# Side-chain swaps in a minibinder against an ArsR-family regulator

The target was an ArsR-family transcriptional regulator from Chthonomonas.

Target sequence: MNDLLLFAKAISDPIRLRILYALREGELCVCELADALELRQSTLSTHLQIIRQAGLVQTRREGRWVYYALEPATRPLLDELFAAYRASLEADRRLKRDAERIQQRLAMRECGCCVLGFYQLDRGGGEER

Starting binder sequence: VLSPDAEITFEEFIARLDEEDPGDGEEYITDSPWARDDPERLFRIIYRYFKRRAREAEEAAAQ

The predicted pose of the binder on its target:
């Protein structure tokens, strides 16, 4: 049951929810996540480590960037939670803004890859914790 | 919420989540965007999933 508690703690933070929800449709690189979610890289890195230690994401390196994706072994649980809370998640203004910014970053990719660095989108300022 | 046969109740789950993590400050489930509206539902989904995985692991080991 330590896995249950570790998972519950990992998803109990608003920023970690936003990260996991952002990854629901495909992998994102760290710069895309930071830009879309308006987070400082240090804040994002701390949360990504917690999520990775909980076994919720996997990584791959391509070029100079690390890409994050939901871990296939735990993906079914996350998908069930996303479906169970779909009305609340889809109505959330922060998650809507995140989703719009993700689409803008995906449109900036070349050959399906992130080629731009951090903070390419309109300045809403990075969100600090 | 949970059957009497469950290894951990919703109240135990909340109590364990509220305990201080020795290595880190943590977010409590009750402050989570998931839990604000229905924390027992969140618990039931997570608990059911992990009980199923434990059962599947036992079945795989028995082969």
């Amino acid at each position: 049951m330590n896995d249950l508690l570790l998972f519950a703690k990992a998803i109990s933070d608003p920023i970690r929810l936003r990260i996991l929800y952002a990854l629901r449709e495909g992998e994102l690189c760290v710069c895309e996540l930071a830009d879309a979610l308006e987070l400082r890289q240090s804040t994002l890195s701390t949360h990504l480590q917690i999520i990775r230690q909980a076994g919720l994401v996997q990584t791959r390196r391509e070029g100079r960037w690390v890409y994050y994706a939901l871990e296939p072994a735990t993906r079914p649980l996350l998908d069930e939670l996303f479906a169970a809370y779909r009305a609340s998640l889809e109505a959330d203004r922060r998650l809507k803004r995140d989703a719009e910014r993700i689409q803008q970053r995906l449109a900036m990719r070349e050959c399906g890859c992130c080629v731009l660095g951090f903070y390419q989108l309109d300045r809403g300022g990075g969100e600090e914790r | 919420v949970l059957s009497p046969d469950a290894e951990i109740t919703f109240e135990e789950f909340i109590a364990r989540l509220d305990e201080e993590d020795p290595g880190d400050g943590e977010e409590y489930i009750t402050d989570s965007p998931w839990a604000r509206d229905d924390p027992e539902r969140l618990f039931r989904i997570i608990y059911r999933y992990f009980k199923r995985r434990a059962r599947e692991a036992e079945e795989a080991a028995a082969q």

All structures and binding outcomes came from computed predictions, and none was measured.

## Trial 1: Tyr28Phe

Tyr28 lay in helix 2 of the starting binder, which could not be placed reliably on the target. With Tyr28Phe, binding was expected to increase greatly, and the variant became the template, the best design so far and the basis for further swaps. Phe28 packed against target Ala8, suggesting that this nonpolar spot suited a ring without a hydroxyl.

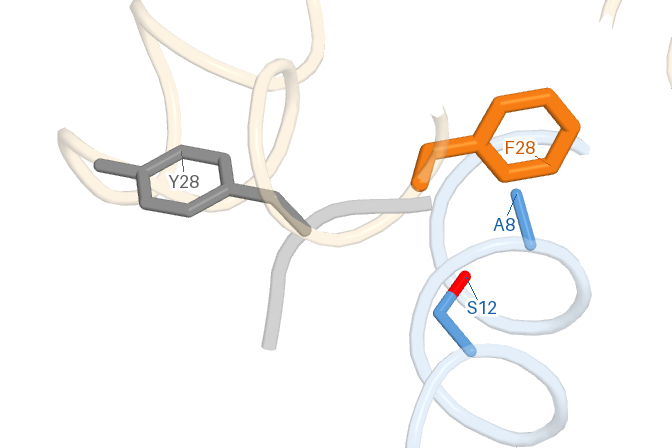
Tyr28Phe is shown with the old side chain in gray, the new one in orange and target Ala8 and Ser12 in blue. The close-ups each come from a single predicted structure, whose polar contacts are dashed; the description keeps to bonds found in a majority of the models.

## Trial 2: Glu27Arg + Trp34Leu

Binder Glu27, in helix 2, touched target Ser12 near the like-charged Asp13. Binder Trp34, in a loop, hydrogen-bonded to the target's Ile11 backbone and contacted its Ile11, Leu17, Leu81, Phe82 and Tyr85. When both swaps were applied, predicted binding went up, and both were kept.

Arg27 only grazed target Ser12, while Leu34 met target Leu17, Leu81, Tyr85 and Leu89. Binder Ser32 took over the backbone hydrogen bond, and Asp24 lost its salt bridge to target Lys9. Reduced repulsion or a better loop fit may have helped, but neither swap was tested alone.

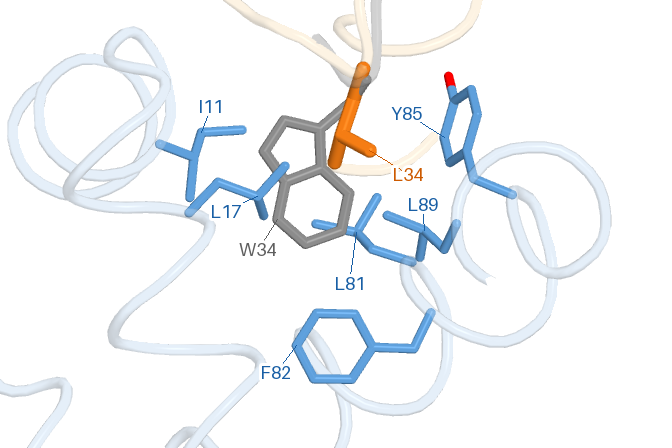
Trp34Leu is shown with target Ile11, Leu17, Leu81, Phe82, Tyr85 and Leu89.

## Trial 3: Phe13Glu + Leu42Tyr

Binder Phe13, in helix 1, contacted target Leu4, Leu5 and Ala8, and binder Leu42, in helix 3, contacted target Ile11 and Tyr85. The pair hurt predicted binding severely and was discarded. No reliable complex emerged, so the cause was uncertain, although a buried charge and crowding were both plausible.

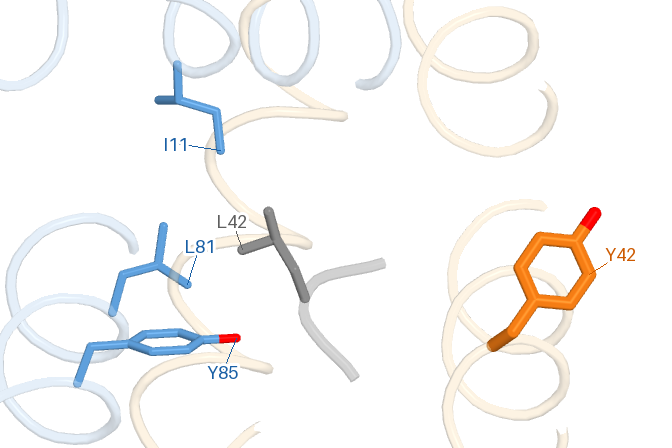
Leu42Tyr is overlaid on the earlier design's pose beside target Ile11, Leu81 and Tyr85.

## Trial 4: Tyr47Trp

Tyr47, in binder helix 3, only brushed target Leu4. Given Tyr47Trp, the binder was predicted to bind about as well, so the template stood. The larger ring rested against target Leu4 without evident benefit.

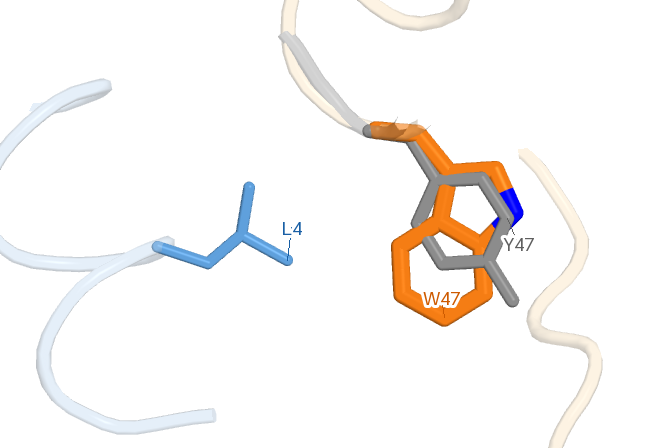
Tyr47Trp is shown with target Leu4.

## Trial 5: Ser32Met + Ile45Thr

Binder loop residue Ser32 touched target Ser12 and hydrogen-bonded to the target backbone at Ile11 and Ser12. Binder Ile45, in helix 3, contacted target Glu80 and Leu81. With both swaps, binding was expected to decrease sharply, and neither was kept.

Met32 contacted target Ile11, Ser12 and Leu17 but made neither hydrogen bond, and Thr45 retained only target Leu81. Binder Leu34 and Leu42 also lost packing, suggesting a disturbed fit around the loop.

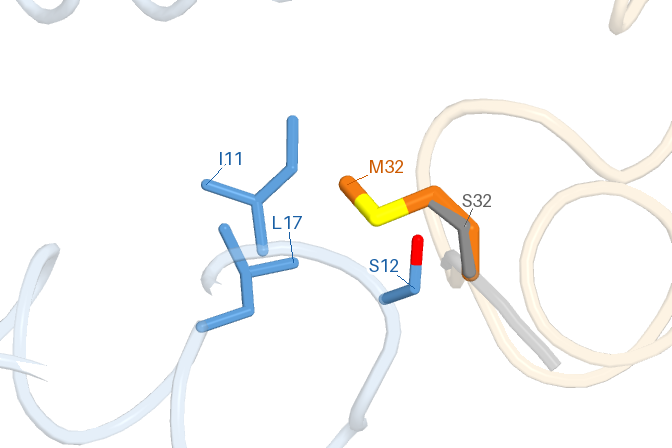
Ser32Met is shown with target Ile11, Ser12 and Leu17.

## Trial 6: Arg41Tyr

Arg41, in binder helix 3, made marginal contact with target Ala84 and Tyr85. When Arg41Tyr was applied, predicted binding stayed roughly flat, and the template was retained. Tyr41 lay against target Tyr85 but apparently added little.

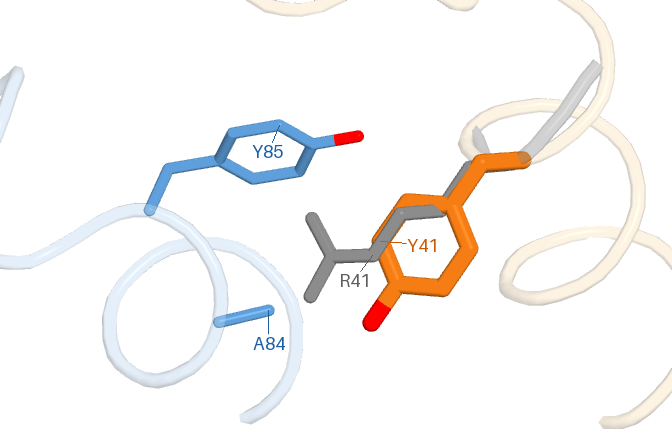
Arg41Tyr is shown with target Ala84 and Tyr85.

## Trial 7: Tyr49Phe

Tyr49, in binder helix 3, touched target Leu77 and hydrogen-bonded to the target's Ala73 backbone. Tyr49Phe was essentially neutral for predicted binding and was not adopted. Phe49 contacted target Pro76 and Leu77, suggesting that the hydrogen bond was dispensable or offset by packing.

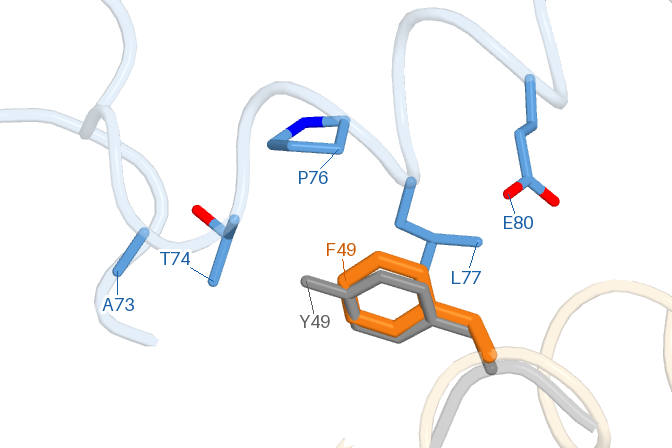
Tyr49Phe is shown with target Ala73, Pro76 and Leu77.

## Trial 8: Arg53Glu

Arg53, in binder helix 3, skimmed target Ala73 and Thr74. Given Arg53Glu, the binder was expected to bind much as before, leaving the template unchanged. Glu53 made no lasting contact, consistent with a peripheral position, while binder Asp24 regained its salt bridge to target Lys9.

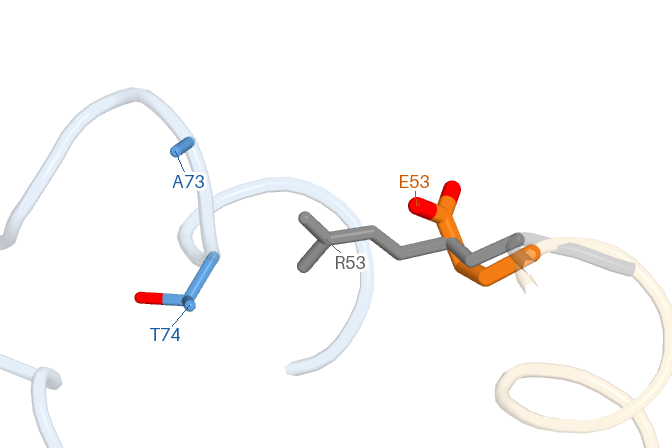
Arg53Glu is shown with target Ala73 and Thr74.

## Trial 9: Phe28Leu

Binder Phe28 rested on target Ala8. With Phe28Leu, binding was expected to decrease, so phenylalanine stayed. Leu28 met target Ser12 instead, and binder Ser32 lost its packing there and its hydrogen bond to target Ile11. The ring probably covered target Ala8 better than the branched side chain did.

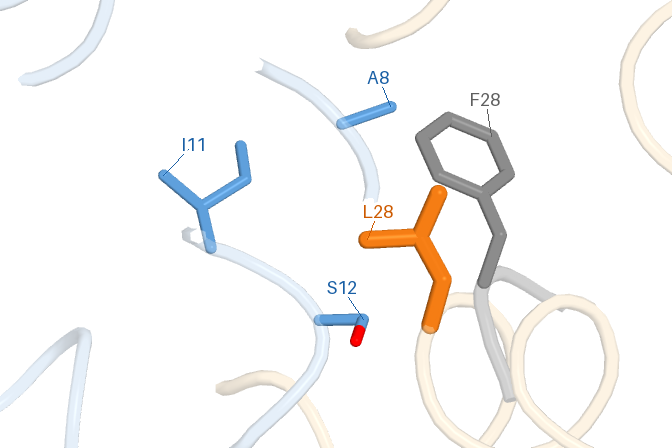
Phe28Leu is shown with target Ala8, Ile11 and Ser12.

## Trial 10: Tyr49Leu

Binder Tyr49 still engaged target Leu77 and the Ala73 backbone. When Tyr49Leu was applied, predicted binding rose, giving a new template.

Leu49 packed against target Glu80. Binder Tyr47 and Arg53 reached target Leu4 and Leu77, respectively, and binder Asp24 paired with target Lys9. However, binder Ser32 lost its bond to target Ile11, and binder Ile45 left target Glu80 and Leu81. Since phenylalanine had been neutral, removing the ring may have let helix 3 settle differently.

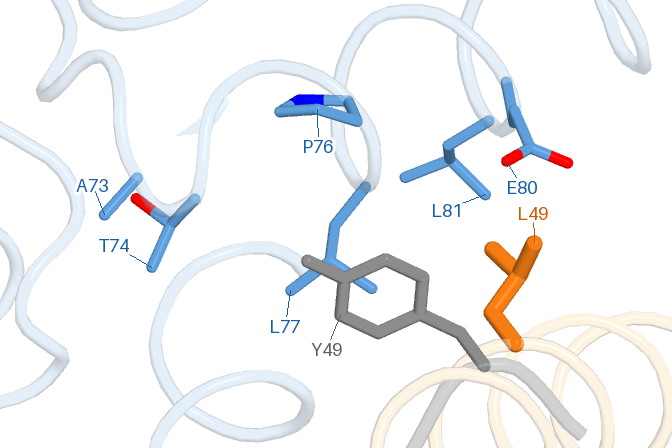
Tyr49Leu is shown with target Ala73, Leu77, Glu80 and Leu81.

## Trial 11: Leu42Phe

Binder Leu42 sat against target Ile11 and Tyr85. Leu42Phe greatly weakened predicted binding and was discarded. Phe42 kept both partners, so the contacts did not explain the loss. A site too tight for a ring would also fit the earlier variant containing Tyr42.

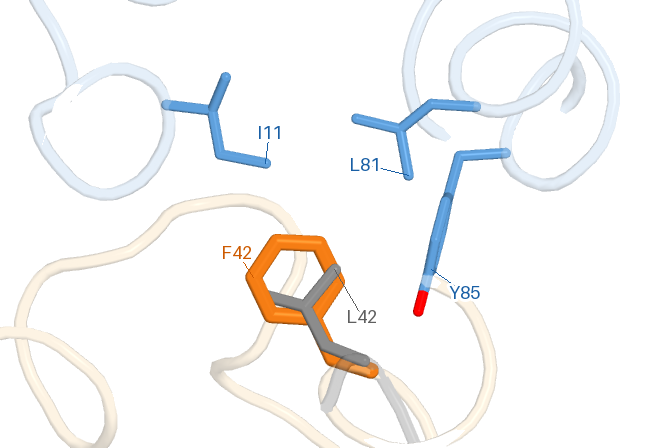
Leu42Phe is shown with target Ile11, Leu81 and Tyr85.

## Trial 12: Phe13Met

Binder Phe13 spanned target Leu4, Leu5 and Ala8. Given Phe13Met, the binder was predicted to bind worse, and the template stood. Met13 retained only target Ala8, and binder Tyr47 lost target Leu4. The flexible chain probably could not replace the ring's broad surface.

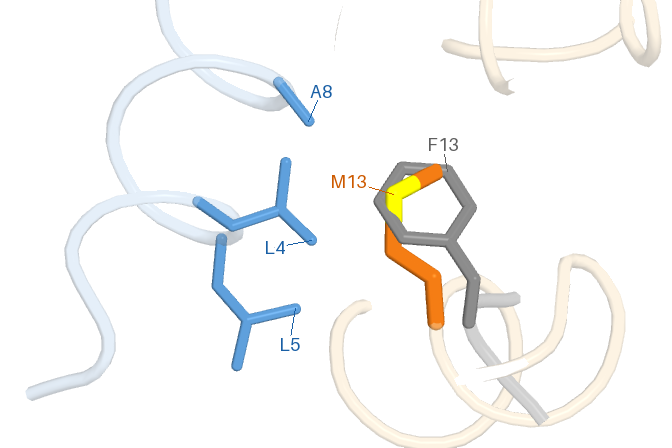
Phe13Met is shown with target Leu4, Leu5 and Ala8.

## Trial 13: Glu20Phe + Asp24Leu

Glu20, in binder helix 1, scarcely reached target Asn2 and Leu5. Asp24, in binder helix 2, packed against target Lys9 and formed a salt bridge with it. With both swaps, binding was expected to increase, and both entered the template.

Phe20 covered target Leu5 and Leu6, and Leu24 still touched target Lys9. Binder Ser32 regained its bond to target Ile11, although some packing on target Met1, Leu5 and Ala8 was lost elsewhere. The pair's nonpolar contact may have outweighed the lost salt bridge.

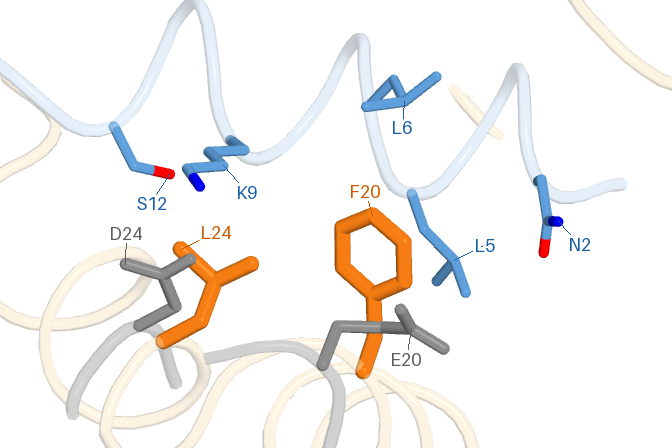
Glu20Phe + Asp24Leu is shown with target Asn2, Leu5, Leu6 and Lys9.

## Trial 14: Arg16Ile + Leu49Lys

Arg16, in binder helix 1, grazed target Leu5, and binder Leu49 contacted target Glu80. When both swaps were applied, predicted binding went down, and neither was kept. Ile16 packed against target Leu5, while Lys49 touched target Leu77 and formed a salt bridge with target Glu80. Binder Ser32 lost its packing on target Ser12. The salt bridge may not have repaid the cost of partly burying lysine, but the swaps were not separated.

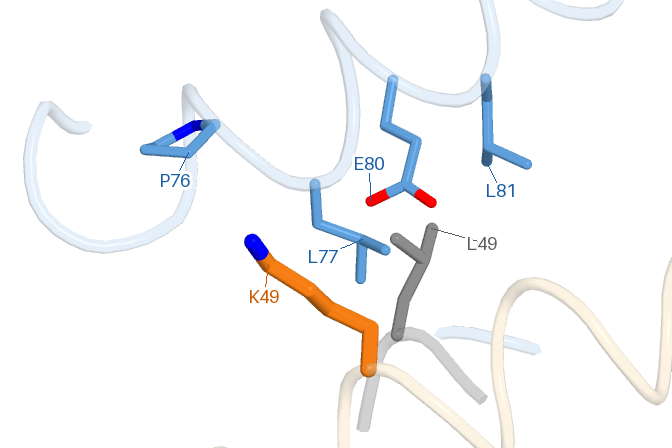
Leu49Lys is shown with target Leu77 and Glu80.

## Trial 15: Phe20Asp + Phe50Ile

Binder Phe20 covered target Leu5 and Leu6, and Phe50, in binder helix 3, contacted target Asp3, Leu4, Phe7 and Leu77. The pair hurt predicted binding and was dropped. Asp20 made no stable contact, whereas Ile50 kept the same partners. Binder Ser32, Arg41 and Leu42 also lost contacts. Uncovering the target leucines was a plausible cause, though Ile50 could have contributed.

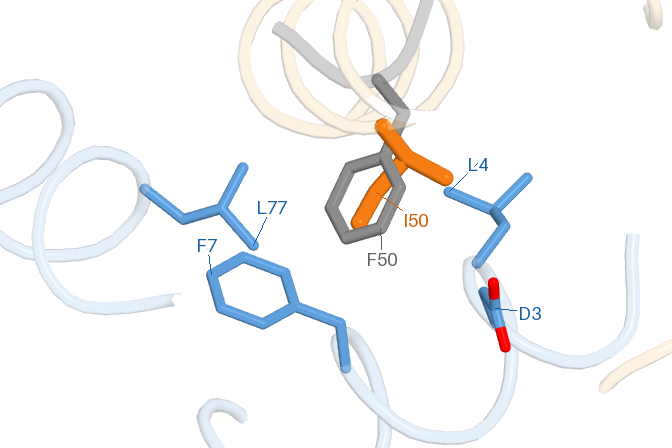
Phe50Ile is shown with target Asp3, Leu4, Phe7 and Leu77.

## Trial 16: Phe20Leu + Thr30Ser

Binder Phe20 lay on target Leu5 and Leu6, while Thr30, in binder helix 2, had no persistent target partner. Given both swaps, the binder was predicted to bind about equally well, and the template stayed. Leu20 kept both contacts and Ser30 made none, suggesting that position 20 did not require a ring.

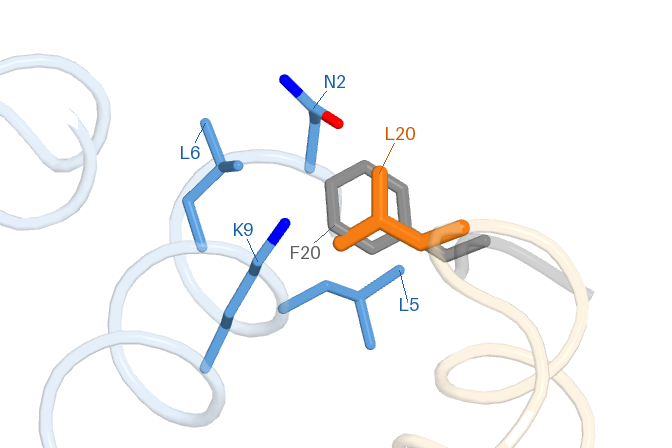
Phe20Leu is shown with target Leu5 and Leu6.

## Glu20Phe + Asp24Leu + Glu27Arg + Tyr28Phe + Trp34Leu + Tyr49Leu

The best design overall, from trial 13, carried these swaps. It had a confidently modelled interface and far better predicted binding than the start.

Final binder sequence: VLSPDAEITFEEFIARLDEFDPGLGERFITDSPLARDDPERLFRIIYRLFKRRAREAEEAAAQ

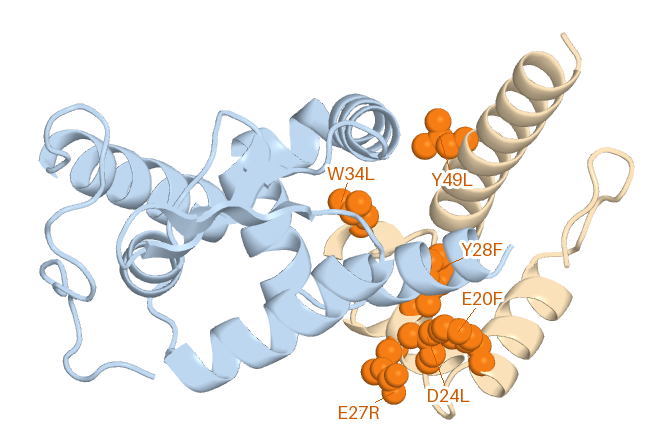
The final complex is shown with the target in pale blue, the binder in pale orange and side chains differing from the start as orange spheres.

The predictions favored nonpolar coverage of the target's helices. On the patch formed by target Leu4, Leu5, Leu6 and Ala8, they preferred phenylalanine at binder positions 13 and 28, with phenylalanine or leucine at 20. Leucine suited binder positions 34 and 42, near target Tyr85, and 49, beside target Glu80. Binder Leu24 lay against target Lys9, and binder Ile46 and Phe50 covered target Leu4 and Phe7. Polar contacts included binder Ser32 with the target's Ile11 backbone and salt bridges from binder Asp21 and Arg52 to target Lys9 and Glu80, respectively.

The predictions argued against a ring at binder position 42, methionine at 13, and tyrosine or leucine at 28. Less certainly, because those swaps came in pairs, they disfavored charge at 13, 20 or 49, bulk at 32 and threonine at 45.